# A nanobody against the helix and strand edge of a receiver domain

The nanobody covers an exposed helix and the edge of a neighbouring β-strand on its target, a response regulator receiver domain-containing protein from Spirosoma. The helix is acidic at one end and more hydrophobic farther along, while the strand offers backbone groups for hydrogen bonding.

Target sequence: MEDFTTPTVWLVDDDEDDQQFICSAFLNGDPSIHIRTLDDGEELLPALANCEQLPRLILLDINMPRQNGFETLEALRNSPAFAHLPVIMLTTSSADEDRQRSLRLGANQFMTKPLSYEQLRQMAHALSEQWALI

Starting nanobody: EVQLVESGGGLVQPGGSLRLSCAASGFTFDDGYMYWVRQAPGKGLEWVSEINQDGDIKKYPDSVKGRFTISRDNAKNTLYLQMNSLRPEDTAVYYCAKIVYDDNNWGELYRGQGTLVTVSS

The predicted pose of the binder on its target:
């Protein structure tokens, strides 16, 4: 039986501290949010192939050791079953080249990770509203 | 069953200090991050602090930085919040919190019942 009452968000990021910081920003704002972490881009397609409910939003880091965010985004967009999934690149990079490349590869948005918890909490709230994660 | 029990709240004058404790059970305490959050009367939850499993990474919002210190004793399964230079705006119910991840890395937030801190002359 599928659960359609709580849409899901997947965070793909190899940095445990960033995972915890981002997850806490979402869950402390609204504990009913369903958020899942993956530790590297190479895990994304296998996890999508085995899940019962596709994510409403994927937050994808760029700098990951096994499969980086650009490679992961390209693989996702070339997968017919999953090519439509919304992806926001959420990364420490603020380089215009990374932004342009992300958008050309088909990212829906490119966002630089906020440096403070207050800014991260505001971002999490805005994403929750924009993508109807509540 | 995850259990978090906060204690140490009370009435204190502005400029005073309190130390909050959180006794934890029902999960592997030293295997993850822990948090303090608070809720002032009529307001939403506010993040107050976080600490990683080893206690070597600690984070605070600007509103409490320099006044509050989070710590943990993994041998006693206990989380602490030392609050100094307390202000009336620190009046709130304080909760300790934990995100528990399942085998597929879905996170679920747990909070205790909270402990009331009142800062008033």
């Amino acid at each position: 039986m599928e659960d359609f009452t709580t849409p899901t968000v997947w965070l793909v990021d190899d940095d445990e501290d960033d995972q915890q910081f981002i997850c806490s920003a979402f869950l402390n704002g609204d504990p009913s949010i369903h958020i899942r972490t993956l530790d590297d881009g190479e895990e994304l397609l296998p996890a999508l192939a085995n899940c019962e409910q596709l994510p409403r939003l994927i937050l994808l880091d760029i700098n990951m050791p096994r499969q980086n965010g650009f490679e992961t985004l390209e693989a996702l967009r070339n997968s017919p079953a999953f090519a439509h999934l919304p992806v926001i690149m959420l990364t420490t990079s603020s380089a215009d080249e990374d932004r342009q490349r992300s958008l050309r590869l088909g990212a829906n948005q490119f966002m630089t990770k906020p440096l403070s918890y207050e800014q991260l909490r505001q971002m999490a709230h805005a994403l929750s509203e924009q993508w109807a994660l509540i | 069953e995850v259990q978090l029990v906060e204690s140490g709240g009370g009435l204190v004058q502005p400029g005073g200090s309190l130390r909050l404790s959180c006794a934890a059970s029902g999960f592997t305490f030293d295997d993850g991050y822990m948090y303090w959050v608070r809720q002032a009367p009529g307001k939403g939850l506010e993040w107050v602090s976080e600490i990683n499993q080893d206690g070597d990474i600690k984070k605070y919002p600007d509103s409490v930085k320099g006044r509050f210190t989070i710590s943990r004793d993994n041998a006693k399964n206990t989380l602490y919040l030392q609050m100094n230079s307390l202000r009336p705006e620190d009046t709130a119910v304080y909760y300790c919190a934990k995100i528990v991840y399942d085998d597929n890395n879905w996170g679920e937030l747990y909070r205790g019942q909270g402990t009331l801190v009142t800062v008033s002359s």

Numbering is sequential along each chain, with no antibody scheme applied. CDR1, CDR2 and part of CDR3 meet the target's helix from Glu16 to Asn28, and the middle of CDR3 runs along its strand from His34 to Thr37. Structures and outcomes alike are computed, with no assay behind them. Each candidate adds mutations to the parent, the best nanobody so far.

## The helix face and the CDR3 tip

The first candidate combines Tyr33Gly, Ile57Thr, Ile99Leu and Asn104Gly. In the parent, Tyr33 lies against target Glu16 and Gln20 and hydrogen-bonds to target Asp17, which Ile57 grazes. Ile99 covers target Cys23, Ser24 and Leu27, and Asn104 has a backbone hydrogen bond with target Arg36. The set is predicted to impair binding severely. No reliable pose emerges, and losing the tyrosine ring is only one possible cause.

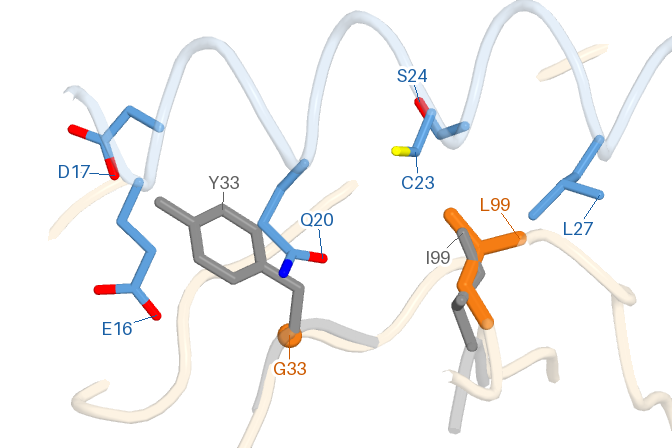
Ile99Leu and Tyr33Gly overlaid on the parent's pose, with old side chains in gray, new ones in orange, and target residues including Asp17, Gln20 and Leu27 in blue. These views use one predicted model apiece and draw its polar contacts as dashes; a bond that most other predictions lack is treated as absent in the text.

Next come Tyr33Ile, Gln53Arg, Asn104Trp and Trp106Ala. Besides the contacts of Tyr33 and Asn104, these involve Gln53, which hydrogen-bonds to target Glu16, and Trp106, which spreads over target Thr8, His34, Ile35 and Arg36. This is a far poorer predicted binder, with no settled placement. Removing aromatic rings from both helix and strand plausibly sacrifices too much buried surface.

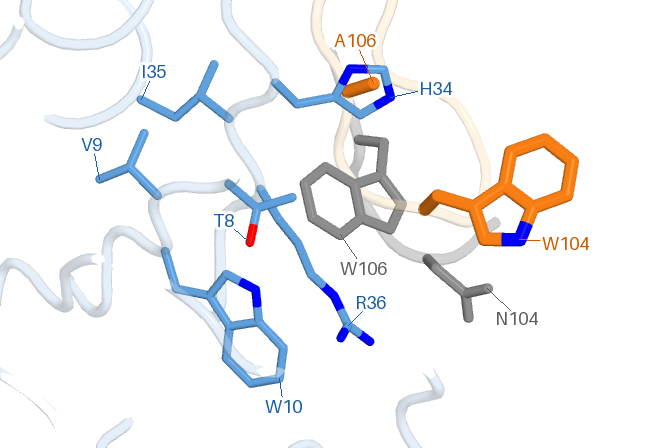
Trp106Ala and Asn104Trp on the parent's pose, beside target Thr8, Trp10 and His34 to Arg36.

Gln53Lys and Asn104Asp change the binder's hydrogen-bonding partners for target Glu16 and Arg36. Predicted binding is essentially unchanged, and the parent stays. Lys53 finds no lasting contact, while Asp104 keeps the backbone bond. The bond to target Glu16 therefore seems dispensable, although the two mutations could offset each other.

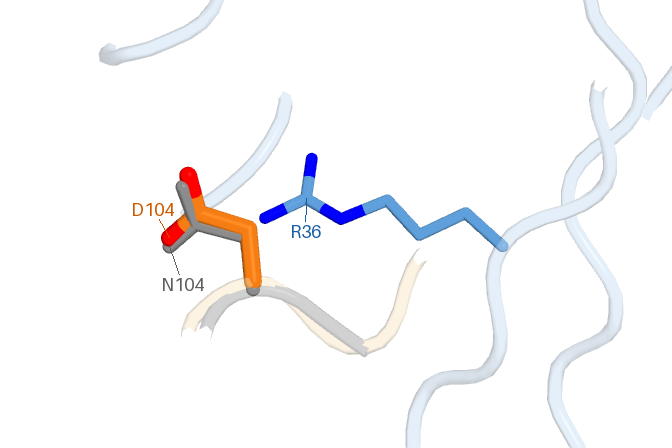
Asn104Asp beside target Arg36.

Another candidate carries Asp56Ser, Asp103Glu, Asn105Lys and Trp106Tyr. Neither aspartate has a steady partner on the target, Asn105 holds target Thr37 through both backbone and side chain, and Trp106 lies across the strand. The combination is predicted to improve binding and becomes the parent.

Lys105 keeps the backbone pairing and adds a salt bridge to target Asp39. Tyr106 covers the same residues as the tryptophan and also hydrogen-bonds to target Trp10. Elsewhere, binder Tyr101 gains a hydrogen bond to target Gln20. Since Ser56 and Glu103 make no steady contact, the new polar interactions around the strand are the likelier explanation.

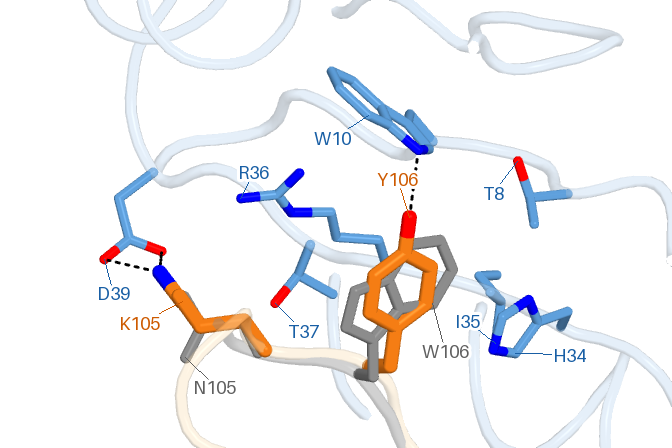
Trp106Tyr and Asn105Lys with target Thr8, Trp10, His34 to Thr37, and Asp39.

## The tyrosines around target Gln20

Tyr33Arg and Gln53Lys put positive charges at the acidic end of the helix, where Tyr33 contacts target Glu16, Asp17 and Gln20, and Gln53 bonds to that same glutamate. The candidate is expected to be a much weaker binder, and its pose is uncertain. Gln53Lys appears tolerated in the earlier pair, so suspicion falls on Arg33. Complementary charge apparently cannot replace the fit of the ring.

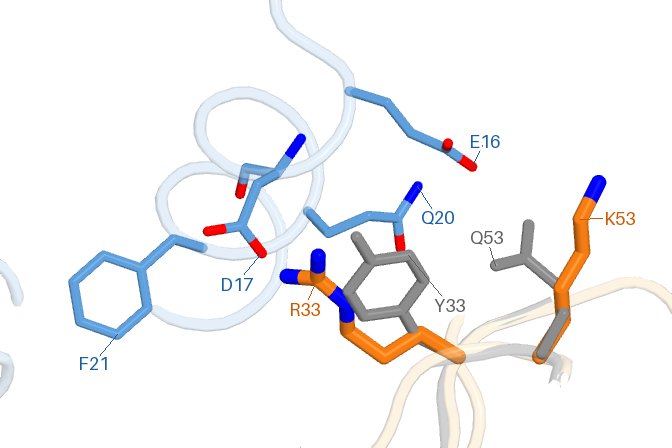
Tyr33Arg and Gln53Lys on the parent's pose, near target Glu16, Asp17, Gln20 and Phe21.

Tyr33Trp, Tyr35Thr, Ala97Val and Tyr101His arrive together. The tyrosines all meet target Gln20, with Tyr35 also resting on target Ser24, whereas Ala97 has no steady contact. Predicted binding is greatly impaired. There is no dependable pose to inspect, but changing the size and reach of these side chains probably disrupts their fit around the glutamine.

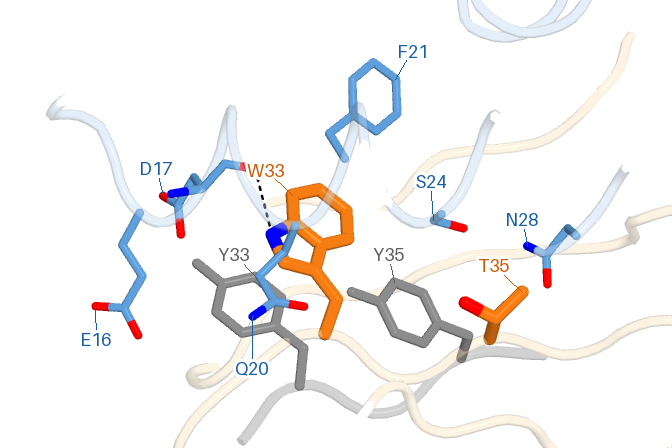
Tyr33Trp and Tyr35Thr with target residues including Asp17, Gln20 and Ser24.

Tyr33Phe and Tyr101Phe remove hydroxyls from residues that bond to target Asp17 and Gln20. With them come Ile99Thr, over the helix, and Gly107Pro, where the binder's backbone pairs with target Ile35. These mutations are expected to hurt badly, and the nanobody cannot be placed with confidence. Proline lacks a backbone NH and could spoil the strand pairing, so the hydroxyls cannot be singled out.

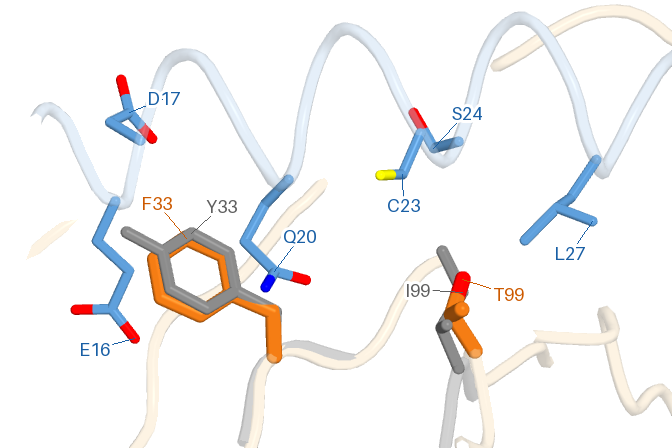
Tyr33Phe and Ile99Thr on the parent's pose, with target residues including Asp17, Gln20, Cys23 and Leu27.

## The strand pairing and the adjoining helix

Gly107Ala, on its own, adds a methyl group to the residue paired with target Ile35. The result is a better predicted binder and is carried forward. Ala107 keeps the backbone bond without gaining a partner. Elsewhere, binder Tyr33 bonds to the backbone of target Asp17, and binder Asp62 gains a backbone hydrogen bond with target Glu118, though this brings like charges close. Binder Tyr101 and Leu109 lose packing against target Gln20 and Asn28, respectively. Alanine is less flexible than glycine and may steady the loop in its pairing conformation.

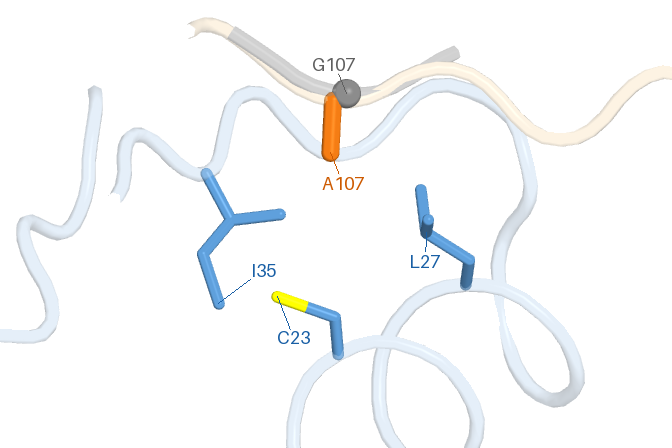
Gly107Ala near target Cys23, Leu27 and Ile35.

The next set is Glu50Asp, Tyr106Lys, Ala107Thr and Glu108Asp. Glu50 sits near the like charge of target Asp17, Tyr106 and Ala107 hold the strand, and Glu108 brushes target Leu27. A far weaker binder is expected, with no well-defined pose. Lysine is probably a poor substitute for a flat ring, and branched threonine may crowd the pairing.

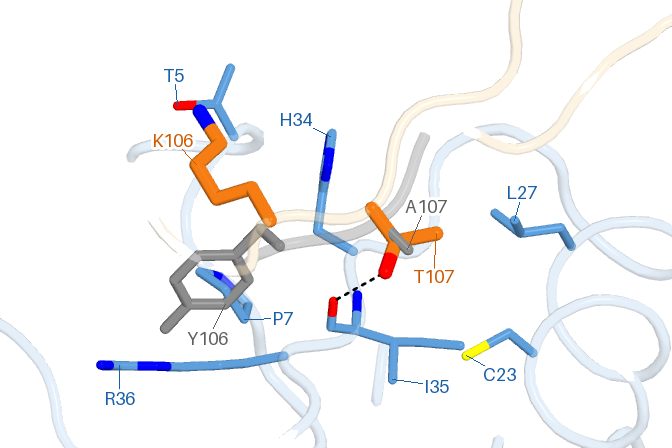
Tyr106Lys and Ala107Thr with target residues including Leu27 and His34 to Arg36.

Tyr33Asn and Asn104Glu replace the ring over target Glu16, Asp17 and Gln20 and the residue bonded to target Arg36. The pair is predicted to impair binding sharply. Glu104 keeps the backbone bond, but Asn33 engages only target Gln20. Binder Gln53, Ile57 and Asp62 also lose contacts, although Tyr101 and Ala107 gain some packing. Asparagine seems too short to span this end of the helix.

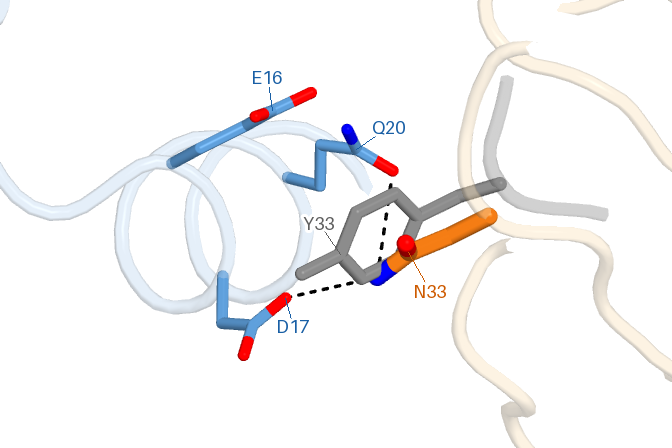
Tyr33Asn with target Glu16, Asp17 and Gln20.

Lys105Glu and Ala107Ile alter the residues paired with target Thr37 and Ile35. In this parent, Lys105 also forms salt bridges to target Asp39 and Glu43. The candidate is a much poorer predicted binder and lacks a trustworthy pose. Glutamate would face an acidic patch and isoleucine may be too bulky, so either could be responsible.

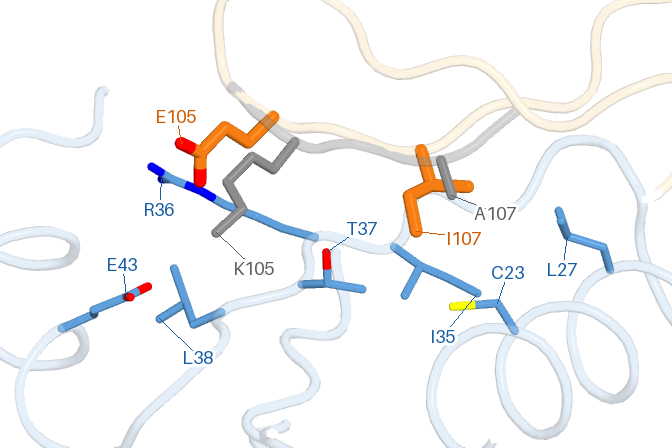
Ala107Ile and Lys105Glu with target residues including Ile35, Thr37 and Glu43.

Gly32Ser and Glu108Lys lie at the margins, where Gly32 has no steady contact and Glu108 only skims target Leu27. Together they are expected to help, and both pass into the parent. Ser32 still has no partner and Lys108 still just reaches the leucine. Binder Tyr33 loses its bond to the backbone of target Asp17, and binder Ile57 its packing there. The contacts do not explain the gain, though swapping a negative charge for a positive one may suit this acidic target.

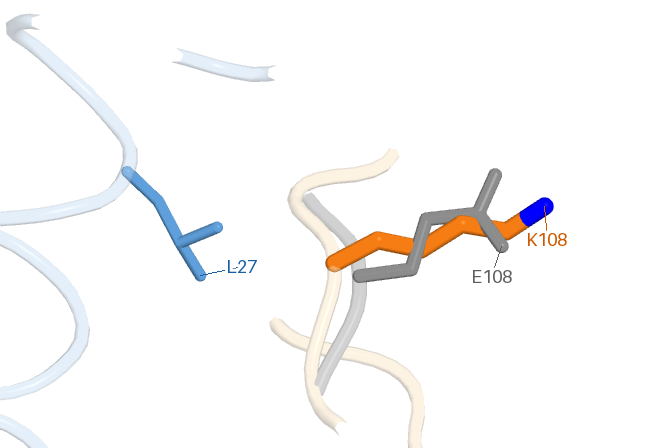
Glu108Lys beside target Leu27.

## Along CDR3

Ile99Val, Tyr101Leu, Asn104Asp and Ala107Gly span the loop. Ile99 rests on target Gln20, Cys23, Ser24 and Leu27, Tyr101 bonds to that glutamine, and the other two make backbone bonds with the strand. The mutations are predicted to impair binding heavily. The strand bonds survive, but Val99 reaches only target Ser24 and Leu27, and Leu101 merely grazes target Thr37. Binder Tyr33 lets go of target Asp17, and binder Tyr35 loses its bond to the backbone of target Gln20. A looser hold on the helix probably compounds the return to glycine.

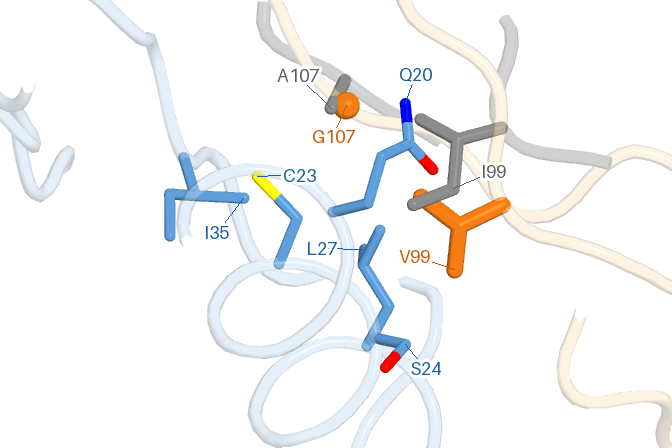
Ile99Val and Ala107Gly with target Gln20, Cys23, Ser24, Leu27 and Ile35.

Lys105Asn and Tyr106Trp restore the starting residues where the parent has a salt bridge to target Asp39 and a hydrogen bond to target Trp10. This candidate is expected to be a weaker binder. Backbone pairing and aromatic packing persist, but both of those polar interactions disappear. The reversal supports the value of Lys105 and Tyr106 as a pair without showing which matters more.

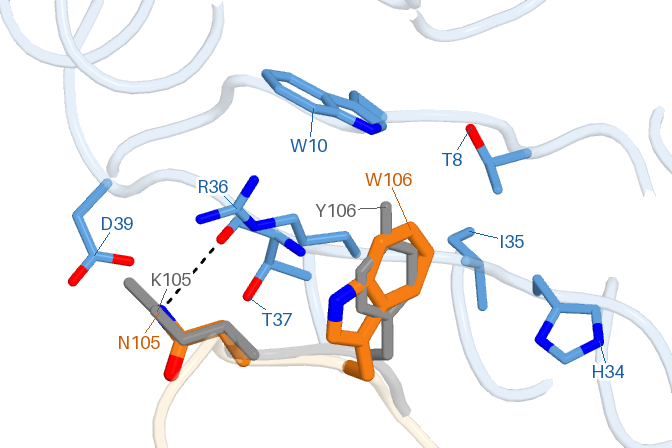
Tyr106Trp and Lys105Asn with target residues including Trp10, Thr37 and Asp39.

Lys105Asn appears again with Tyr106Phe, Lys108Pro and Leu109Val. The first two change the same strand contacts, while Lys108 lightly touches target Leu27 and Leu109 sits against it. Here the prediction is a far poorer binder, with an unresolved pose. Beyond removing the charge and hydroxyl, the set may distort the loop through proline and shorten its reach through valine.

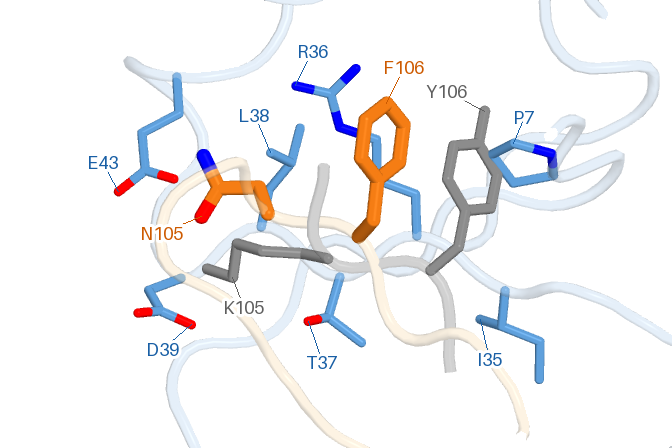
Tyr106Phe and Lys105Asn with target Pro7, Ile35 to Asp39, and Glu43.

## CDR1 and CDR2 on the helix

Tyr35Arg and Tyr101Glu put charged residues in place of tyrosines that hydrogen-bond to target Gln20. The change is expected to hurt considerably. Arg35 bonds to target Gln20 and Ser24, and Glu101 turns to target Thr37. However, binder Ile99 loses packing on target Ser24, as does binder Tyr106 on target Ile35. The new hydrogen bonds apparently do not repay the loss of close fit.

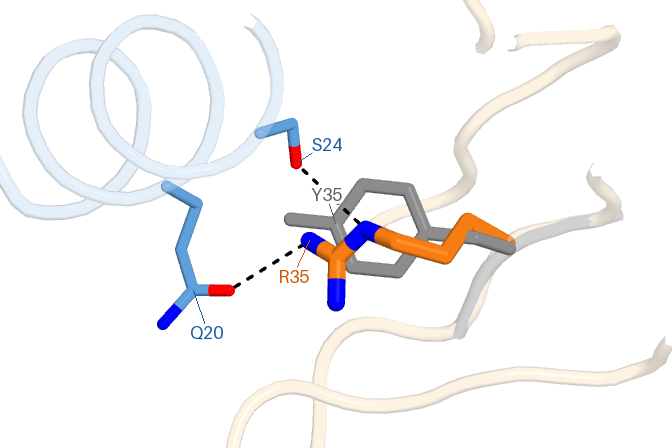
Tyr35Arg with target Gln20 and Ser24.

Tyr33Asn and Glu50Trp remove the ring over target Asp17 and add one where Glu50 only just reaches target Gln20, Phe21 and Ser24. A much weaker binder is predicted, with no convincing placement. Asn33 may again fall short, and tryptophan may be too large for the space.

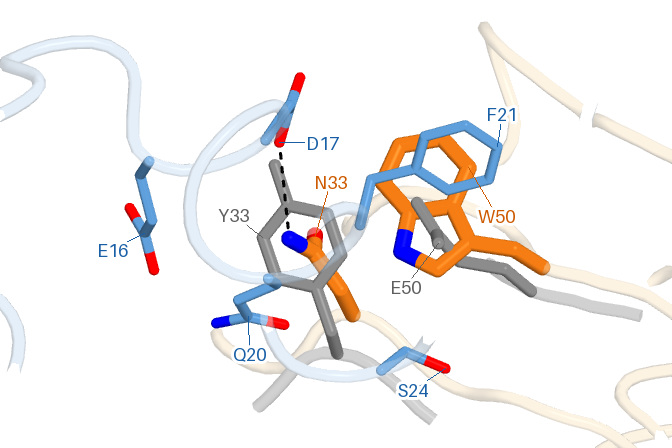
Tyr33Asn and Glu50Trp with target Glu16, Asp17, Gln20, Phe21 and Ser24.

Tyr33Lys and Glu50Phe replace the same residues along the helix with different chemistry. This pair is predicted to impair binding greatly, even though Lys33 forms a salt bridge with target Asp17 and Phe50 lies against target Phe21. Binder Tyr35 loses its hydrogen bonds to target Gln20, and binder Trp47 its packing on target Phe21. The new contacts seem to come at the expense of more useful ones.

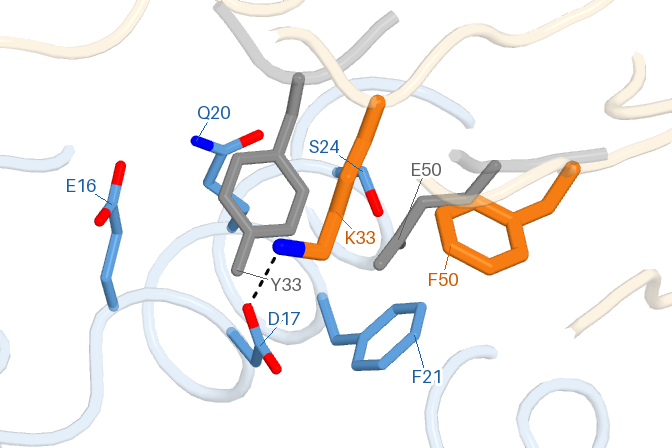
Tyr33Lys and Glu50Phe with target Glu16, Asp17, Gln20, Phe21 and Ser24.

## The whole interface

The best design carries Gly32Ser, Asp56Ser, Asp103Glu, Asn105Lys, Trp106Tyr, Gly107Ala and Glu108Lys. It is a far better predicted binder than the starting nanobody, and its interface is modelled with confidence.

Final nanobody: EVQLVESGGGLVQPGGSLRLSCAASGFTFDDSYMYWVRQAPGKGLEWVSEINQDGSIKKYPDSVKGRFTISRDNAKNTLYLQMNSLRPEDTAVYYCAKIVYDENKYAKLYRGQGTLVTVSS

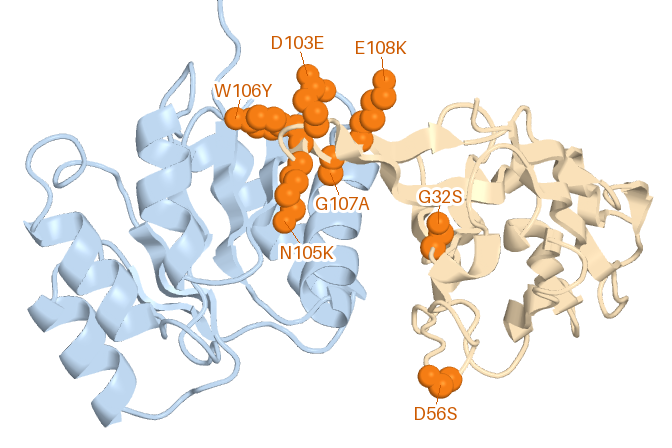
The final complex, with the target in pale blue, the binder in pale orange and the side chains that differ from the start as orange spheres.

On the helix, the predictions favor tyrosines at binder positions 33, 35 and 101, which together supply packing and hydrogen bonds around target Asp17 and Gln20. Binder Ile99 and Leu109 add aliphatic cover near target Leu27, and framework Trp47 meets target Phe21, Asn28 and Tyr117. Every candidate that replaces one of these tyrosines is a much poorer predicted binder, although each carries other mutations too.

Along the strand, they favor backbone pairing with target Ile35 and Thr37, supported by a lysine at binder position 105 facing target Asp39 and a tyrosine at 106 reaching target Trp10. Alanine is preferred to glycine at 107, the only gain isolated to a single mutation. Binder Ser32 and Lys108 are favored together, while positions 53 and 104 appear to allow some variation.

The changes to avoid, on the evidence of combined mutations, are trading the interface rings for small or charged residues, placing an acid at binder position 105, introducing proline or branched side chains at 107, and putting a large aromatic at 50. The predictions favor new polar contacts that leave the core packing and backbone pairing in place.